Researcher: The target is ureidoglycolate hydrolase from Hyphomicrobiales, with this sequence: MTVSKAETLPNQVVTIEPLTAAAFASFGMVVAHASAARRHYFPEALEHSPEAAQASFWVSRVDAVTQLPLAVTMMERHPYTTQTFLPLRGGRYLAVVASSDQQGLPDLATARAFLVAGHQGLTYHRDVWHCGMTVLDAPSEFAVLMHKTGRDDDDVFLELPRPFSIEPPVVPDPGA

The starting design is an 80-residue minibinder: ESAEIRQLRAAAAAEDEDEIQEYLKELMQNYPPGARELFRAFRRIKKSGLDDAERFRLLKAALKKHGRELEREIERREAS

Backbone model:
Amino acid sequence: MTVSKAETLPNQVVTIEPLTAAAFASFGMVVAHASAARRHYFPEALEHSPEAAQASFWVSRVDAVTQLPLAVTMMERHPYTTQTFLPLRGGRYLAVVASSDQQGLPDLATARAFLVAGHQGLTYHRDVWHCGMTVLDAPSEFAVLMHKTGRDDDDVFLELPRPFSIEPPVVPDPGA
Amino acid sequence: ESAEIRQLRAAAAAEDEDEIQEYLKELMQNYPPGARELFRAFRRIKKSGLDDAERFRLLKAALKKHGRELEREIERREAS
């Protein structure tokens, strides 16, 4: 058989899963009140390296609703800062993340996609590979907070050599 | 001309590099075959070490060069 197996193999599929603080913990924090106390503190949410001394806070508008399945062809990371997203308007969105391998590239075996409710925010840990804001229900707005050095590597982008696909879970038929 | 292209052109005219980057990230996510070459041009120009005037001149040229392909991809997807 002379046909390359790489040309016939399907892209890796990452199935969207429910967001929990435990499942998300290696990638970041779920910014929502889940404490018995009136205040729920996130002491690591503003972590940054010393050279990233400039706080940056803005509101992003996301006009395009993403259709599933989504082919992920690019990921980004912020080496010097956490990055916080607080939804102000919209519906559900996705957190698509991956850990780094030994060379600092995305380890796609760790890639995950979490379904986030429109009332939940997120903070990505410093240097976590992720995708840009991916909204599912409606045009959306997010308050965004990160720290910056002002250098061109505050944002690091990587085009993936082989894309992966984000797909909704298959809902079992109740009568099965 | 799609709203996405008009917004990107306006950001380029305003020489707002952060805004250009944010629009291109969204376009790469939603229209990767059409946006790829423009995004690559943006990243190369940003890392070039050239002064602002030259960088924005090159960014506007890249948008002119690659914008038709991106526009066609946006139109194709919106028609479906």

How does it sit on the target?

Modeller: The structures here are computed rather than measured, as is every effect, which comes from comparing predicted interfaces. The binder presents its second and third helices to a patch of target strands and loops.

On helix 2, Q21 hydrogen-bonds to the target's D155 and K25 forms a salt bridge with its E76, while both lean on its F157. The binder's M28 touches the target's M74, and E26 and Q29 reach the target loops around A64, T66 and T134.

On helix 3, F39 rests against the target's M74 and F157, and R36 and R40 pair with its E159. The binder's P32, R43 and K46 meet the target's T73, F157 and D152, respectively.

Researcher: What does R to Y at position 36 of the binder do?

Modeller: It brings a predicted loss. Tyrosine touches and hydrogen-bonds to the target's E159, but the arginine's salt bridge is gone, which suggests that this acid prefers a charged partner. Contacts from the binder's Q29, P32 and R40 also drop away. The starting design remains the incumbent, the best so far.

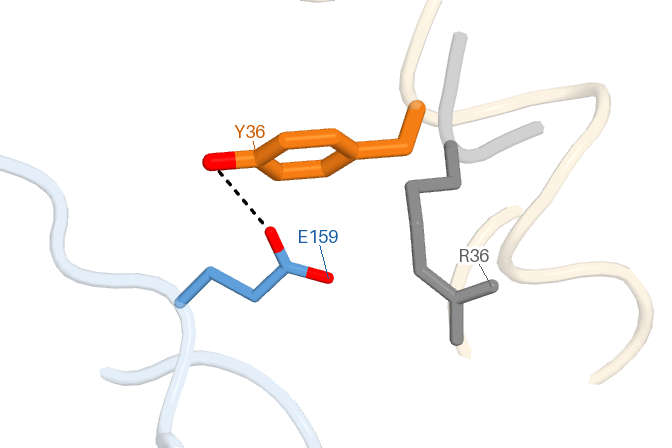
R to Y at position 36 beside the target's E159, with the old side chain gray, the new one orange and target residues blue. Only one of the repeated predictions is pictured each time, with dashes for its possible hydrogen bonds; the text counts only contacts that most of the models share.

Researcher: And F to I at position 39?

Modeller: The modelled interface deteriorates sharply. The phenylalanine lies against the target's M74 and F157, whereas the isoleucine variant cannot be placed reliably. Both residues are hydrophobic, so the reach and flat face of the ring probably matter.

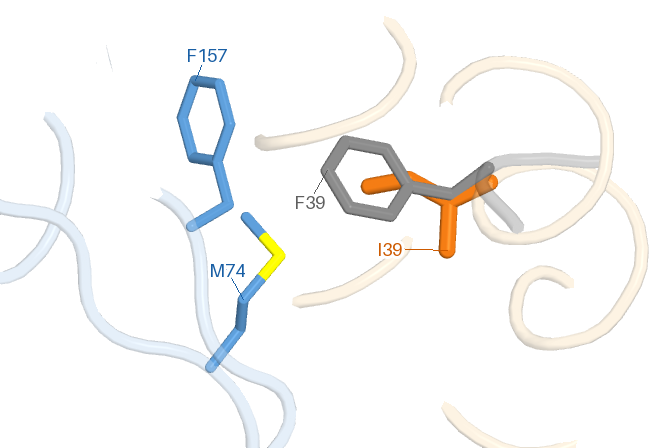
F to I at position 39, with the target's M74 and F157.

Researcher: How about F to S at position 39?

Modeller: That is also a large predicted loss, with no trustworthy placement. Small, polar serine would presumably leave the target's M74 and F157 without their nonpolar partner. F39 stays.

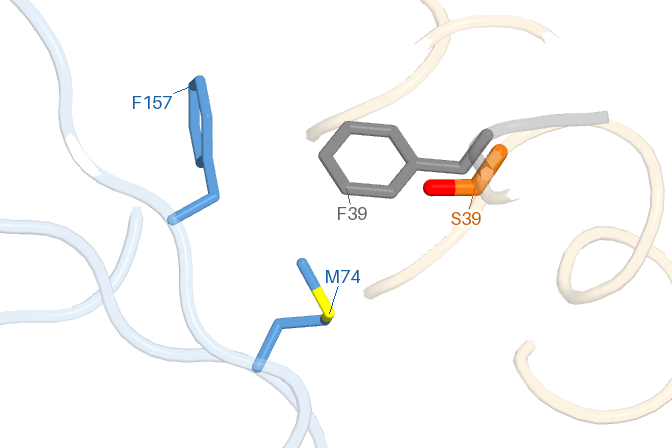
F to S at position 39, with the target's M74 and F157.

Researcher: What happens with Q to V at position 7, on helix 1?

Modeller: The prediction is essentially unchanged. Glutamine only grazes the target's R61 and D63, and valine only grazes its D63 and A64, as suits a peripheral position. Elsewhere the binder's E26 gains contacts, Q29 swaps a hydrogen-bond partner and R40 loses some packing, to no net effect. The incumbent stands.

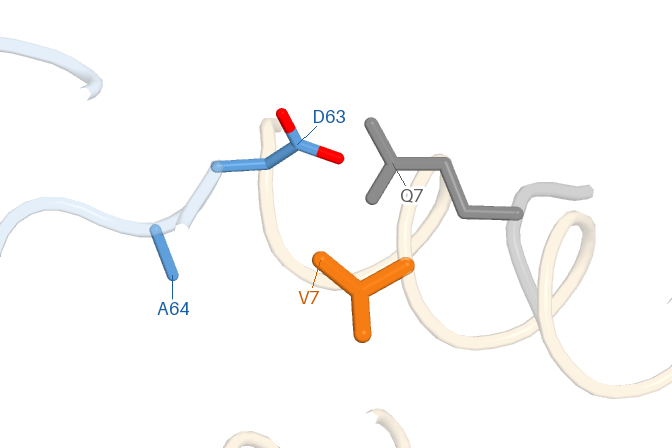
Q to V at position 7 near the target's D63 and A64, with the old binder laid onto the new pose.

Researcher: What about K to R at position 25?

Modeller: The modelled interface holds level. Arginine preserves the salt bridge to the target's E76 and the contact with its F157, and additionally brushes its G132. The two long, positive side chains appear to do the same job, and the substitution is not kept.

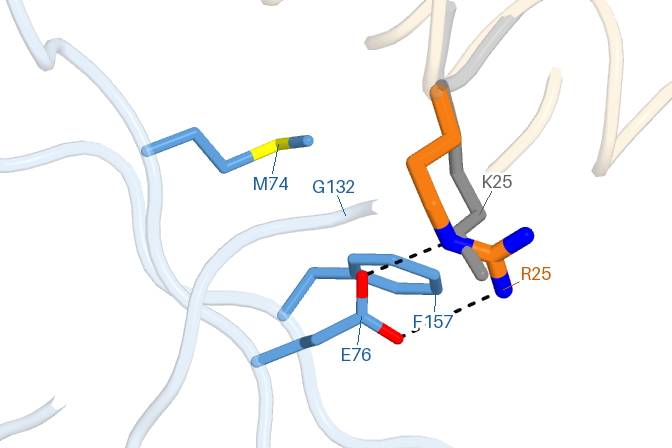
K to R at position 25, with the target's M74, E76, G132 and F157.

Researcher: The next round combines D to N at position 18, Q to L at position 21, Q to N at position 29 and F to Q at position 39. How does it fare?

Modeller: It is expected to be a much weaker binder, and its position on the target is uncertain. The binder's D18 only skims the target's K148, but Q21 bonds to its D155, which leucine's side chain cannot do, and Q29 bonds to its T66, M133 and T134. Losing F39 could be enough, given the earlier rounds, but the effects cannot be separated.

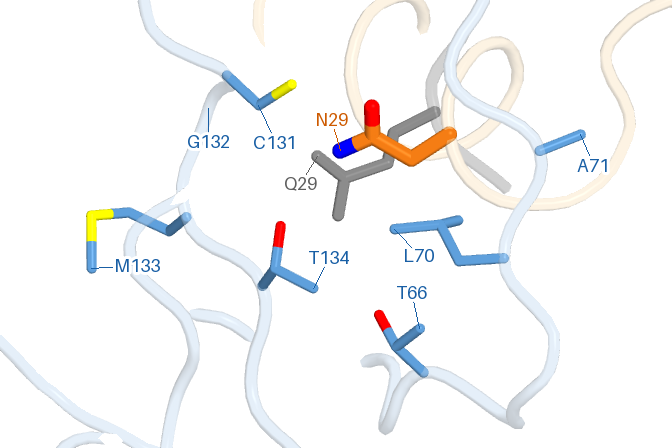
Q to N at position 29, with target residues including T66, L70, M133 and T134.

Researcher: What does K to Q at position 25 give?

Modeller: A predicted gain, making this the new incumbent. Glutamine replaces the salt bridge to the target's E76 with a hydrogen bond and still leans on its F157. The binder's E22 also picks up a hydrogen bond to the target's S60, which may contribute. A positive charge seems dispensable here.

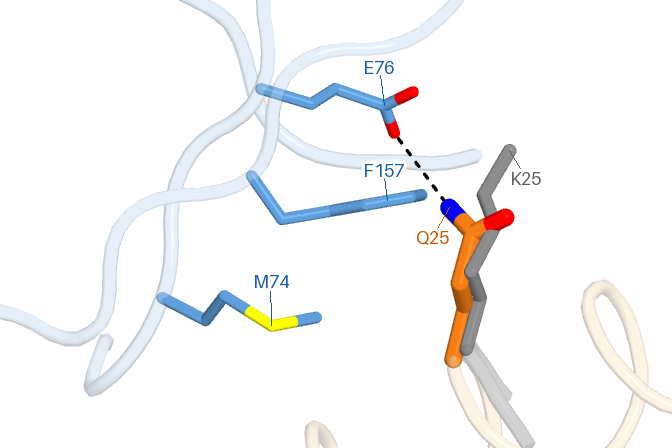
K to Q at position 25, with the target's M74, E76 and F157.

Researcher: Now take Q to R at position 7, E to D at position 26, Q to K at position 29 and R to N at position 43 together.

Modeller: The modelled interface deteriorates badly, leaving no dependable pose. In the incumbent, Q7 is marginal, E26 bonds to the backbone of the target's A64, Q29 lies against its L70 and bonds to its T66 and T134, and R43 covers its F157. Shorter side chains at 26 and 43 may fall short, and a charge beside L70 may be unwelcome, but no single cause is isolated.

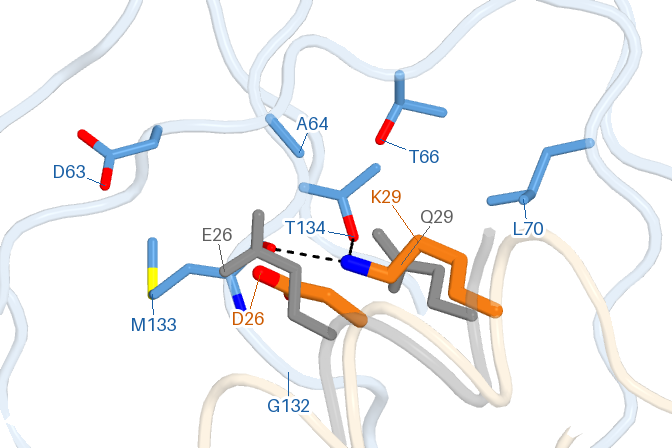
Q to K at position 29 and E to D at position 26, with target residues including A64, T66, L70 and T134.

Researcher: And R to Y at position 40?

Modeller: This variant is expected to be a weaker binder. Tyrosine still touches the target's E159 but forfeits the salt bridge. New contacts from the binder's R36 to E159 and from its K47 to the target's D152 do not compensate. As at position 36, the charge pair seems to matter, and R40 stays.

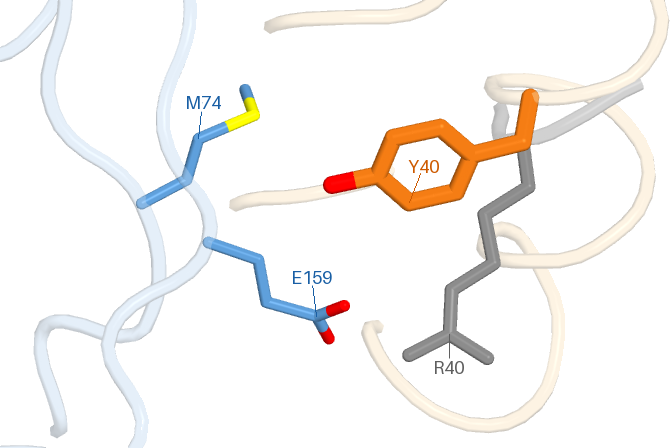
R to Y at position 40, with the target's M74 and E159.

Researcher: What comes of K to R at position 46?

Modeller: The modelled interface improves, and R46 is carried forward. The lysine only grazes the target's D152, and the arginine makes no lasting contact, so its own contacts do not explain the result. The effect may be indirect: the binder's R43 gains a hydrogen bond to the backbone of the target's D155, and K47 settles against the target's D152.

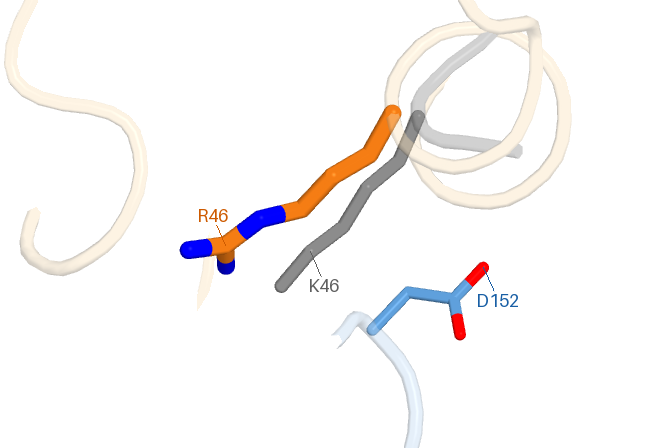
K to R at position 46, with the target's D152.

Researcher: What about Q to R at position 7 by itself?

Modeller: There is no appreciable predicted change. The hydrogen bond that Q7 now makes to the target's D63 becomes a salt bridge. Charge pairs at an exposed edge often add little because water competes for them, which may apply here. Q7 stays.

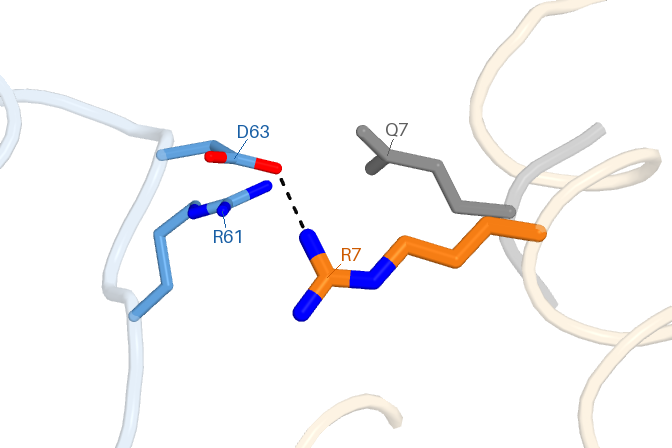
Q to R at position 7, with the target's R61 and D63.

Researcher: Suppose we have E to A at position 22, E to Q at position 26, R to Y at position 36 and F to Y at position 39.

Modeller: The predicted loss is large, and the binder has no reliable placement. The substitutions affect its hydrogen bonds to the target's S60 and A64, a salt bridge to E159, and the ring against M74 and F157. Y36 is already unfavorable alone, and a hydroxyl at 39 may suit that nonpolar patch poorly, though this round cannot establish it.

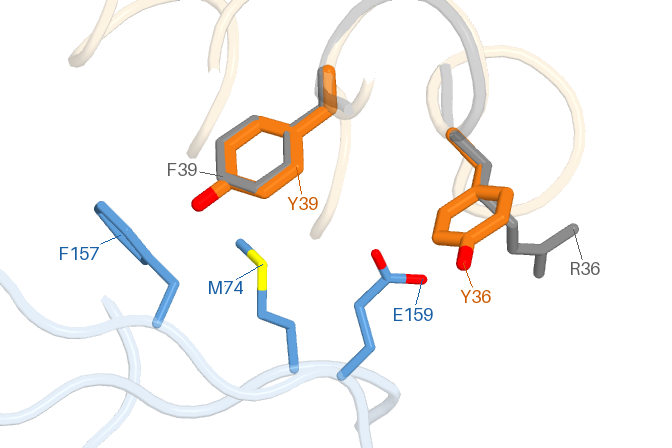
R to Y at position 36 and F to Y at position 39 near the target's M74, F157 and E159, with the variant laid onto the earlier design's pose.

Researcher: And E to D at position 22, Q to K at position 25, E to Q at position 26 and Q to I at position 29?

Modeller: Together they give a predicted gain, and all four enter the incumbent. The binder's I29 gives up glutamine's hydrogen bonds to the target's T66 and T134 and nestles against its L70 and G132, plausibly a good nonpolar match. Q26 bonds to the backbone of the target's M133 instead of A64, and K25 restores the salt bridge to its E76.

Meanwhile, D22 hardly reaches the target's S60, and the binder's D18 loses a salt bridge to the target's K148. The credit belongs to the set as a whole.

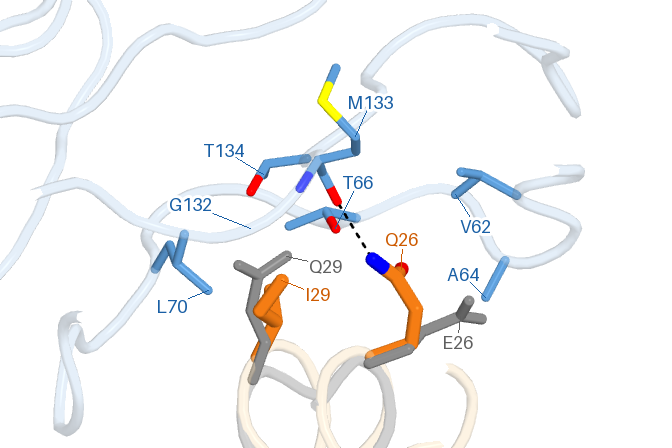
Q to I at position 29 and E to Q at position 26, with target residues including A64, L70, G132 and M133.

Researcher: How about Q to L at position 26, N to I at position 30, F to V at position 39 and K to N at position 47?

Modeller: A far weaker binder is expected, with no credible pose. Nonpolar side chains at 26 and 30 cannot supply hydrogen bonds to the target's M133 and T66, and asparagine at 47 may not reach its D152. The ring at 39 is also gone, so the other substitutions cannot be judged individually.

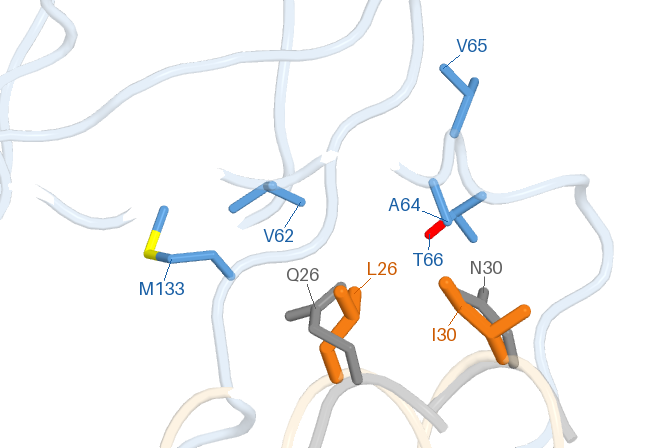
Q to L at position 26 and N to I at position 30, with target residues including A64, T66 and M133.

Researcher: What does R to P at position 43 do?

Modeller: It causes a steep predicted loss. Arginine bonds to the backbone of the target's D155 and lies against its F157, while proline keeps neither contact. The binder's R40 also loses packing against the target's E159. Proline lacks the backbone NH a helix needs, so it may distort helix 3 as well.

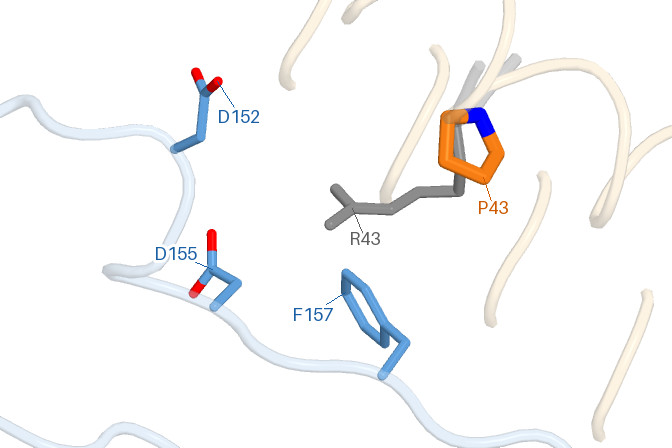
R to P at position 43, with the target's D152, D155 and F157.

Researcher: And R to K at position 77?

Modeller: The predicted interface is much the same. Neither side chain at this helix 4 position holds a contact with the target, and the incumbent stands.

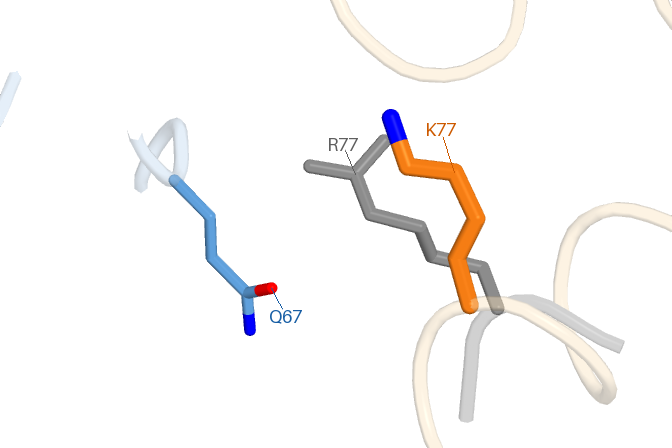
R to K at position 77, with the target's Q67.

Researcher: What about R to L at position 43?

Modeller: It makes little predicted difference and is not adopted. Leucine loses the bond to the target's D155 but still covers its F157, while packing against its E159 shifts from the binder's R40 to R36. Set beside proline, this suggests that covering F157 and preserving the helix matter more than charge or the hydrogen bond.

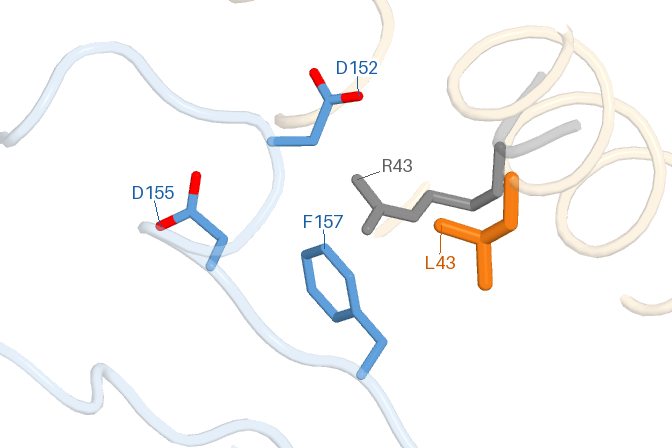
R to L at position 43, with the target's D152, D155 and F157.

Researcher: And K to R at position 65?

Modeller: Neither a gain nor a loss is predicted. This helix 4 position does not engage the target with either side chain, and K65 stays.

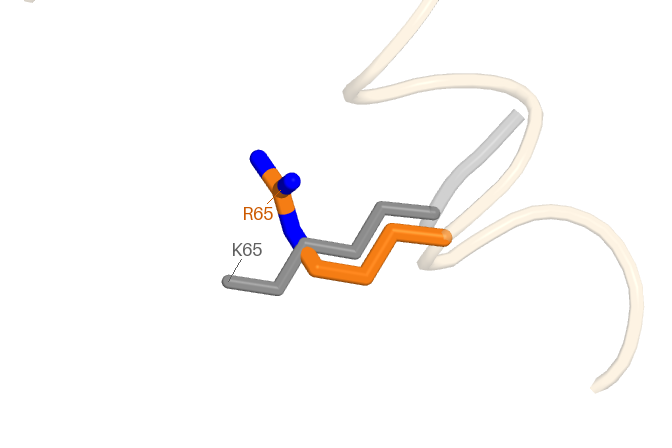
K to R at position 65, with no target residue close enough to be drawn.

Researcher: Which design comes out best overall?

Modeller: The incumbent, which has a confidently modelled interface and is expected to be a much stronger binder than the start. It carries D22, Q26, I29 and R46, with position 25 back at lysine: ESAEIRQLRAAAAAEDEDEIQDYLKQLMINYPPGARELFRAFRRIRKSGLDDAERFRLLKAALKKHGRELEREIERREAS

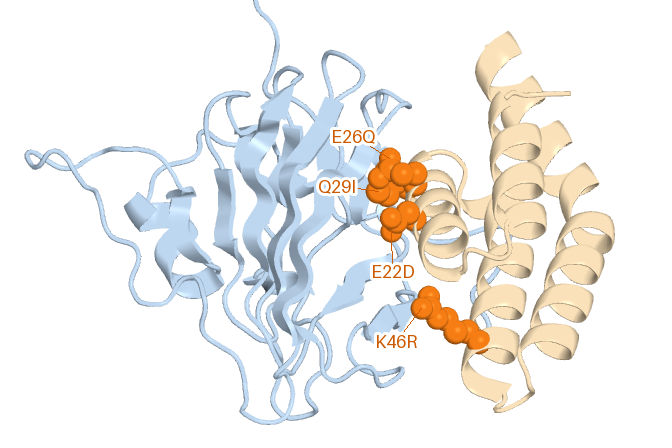
The whole final complex, with the target pale blue, the binder pale orange and side chains that differ from the start as orange spheres.

Researcher: So what does this target want from a binder?

Modeller: The predictions favor phenylalanine at binder position 39 against the target's M74 and F157, and arginines at 36 and 40 facing its E159. Around F157, they accept arginine or leucine at 43, and lysine, arginine or glutamine at 25, which also needs to reach the target's E76. The binder's Q21 and M28 border this patch throughout the improved designs, though neither is varied alone.

Toward the target's loops, the favored combination puts I29 against L70, with Q26 and N30 hydrogen-bonding to M133 and T66, although their separate contributions are unknown. Arginine is preferred at 46, perhaps indirectly, while the substitutions at 7, 65 and 77 offer little. The predictions argue against giving up the ring at 39, trading either E159 salt bridge for tyrosine, or putting proline at 43.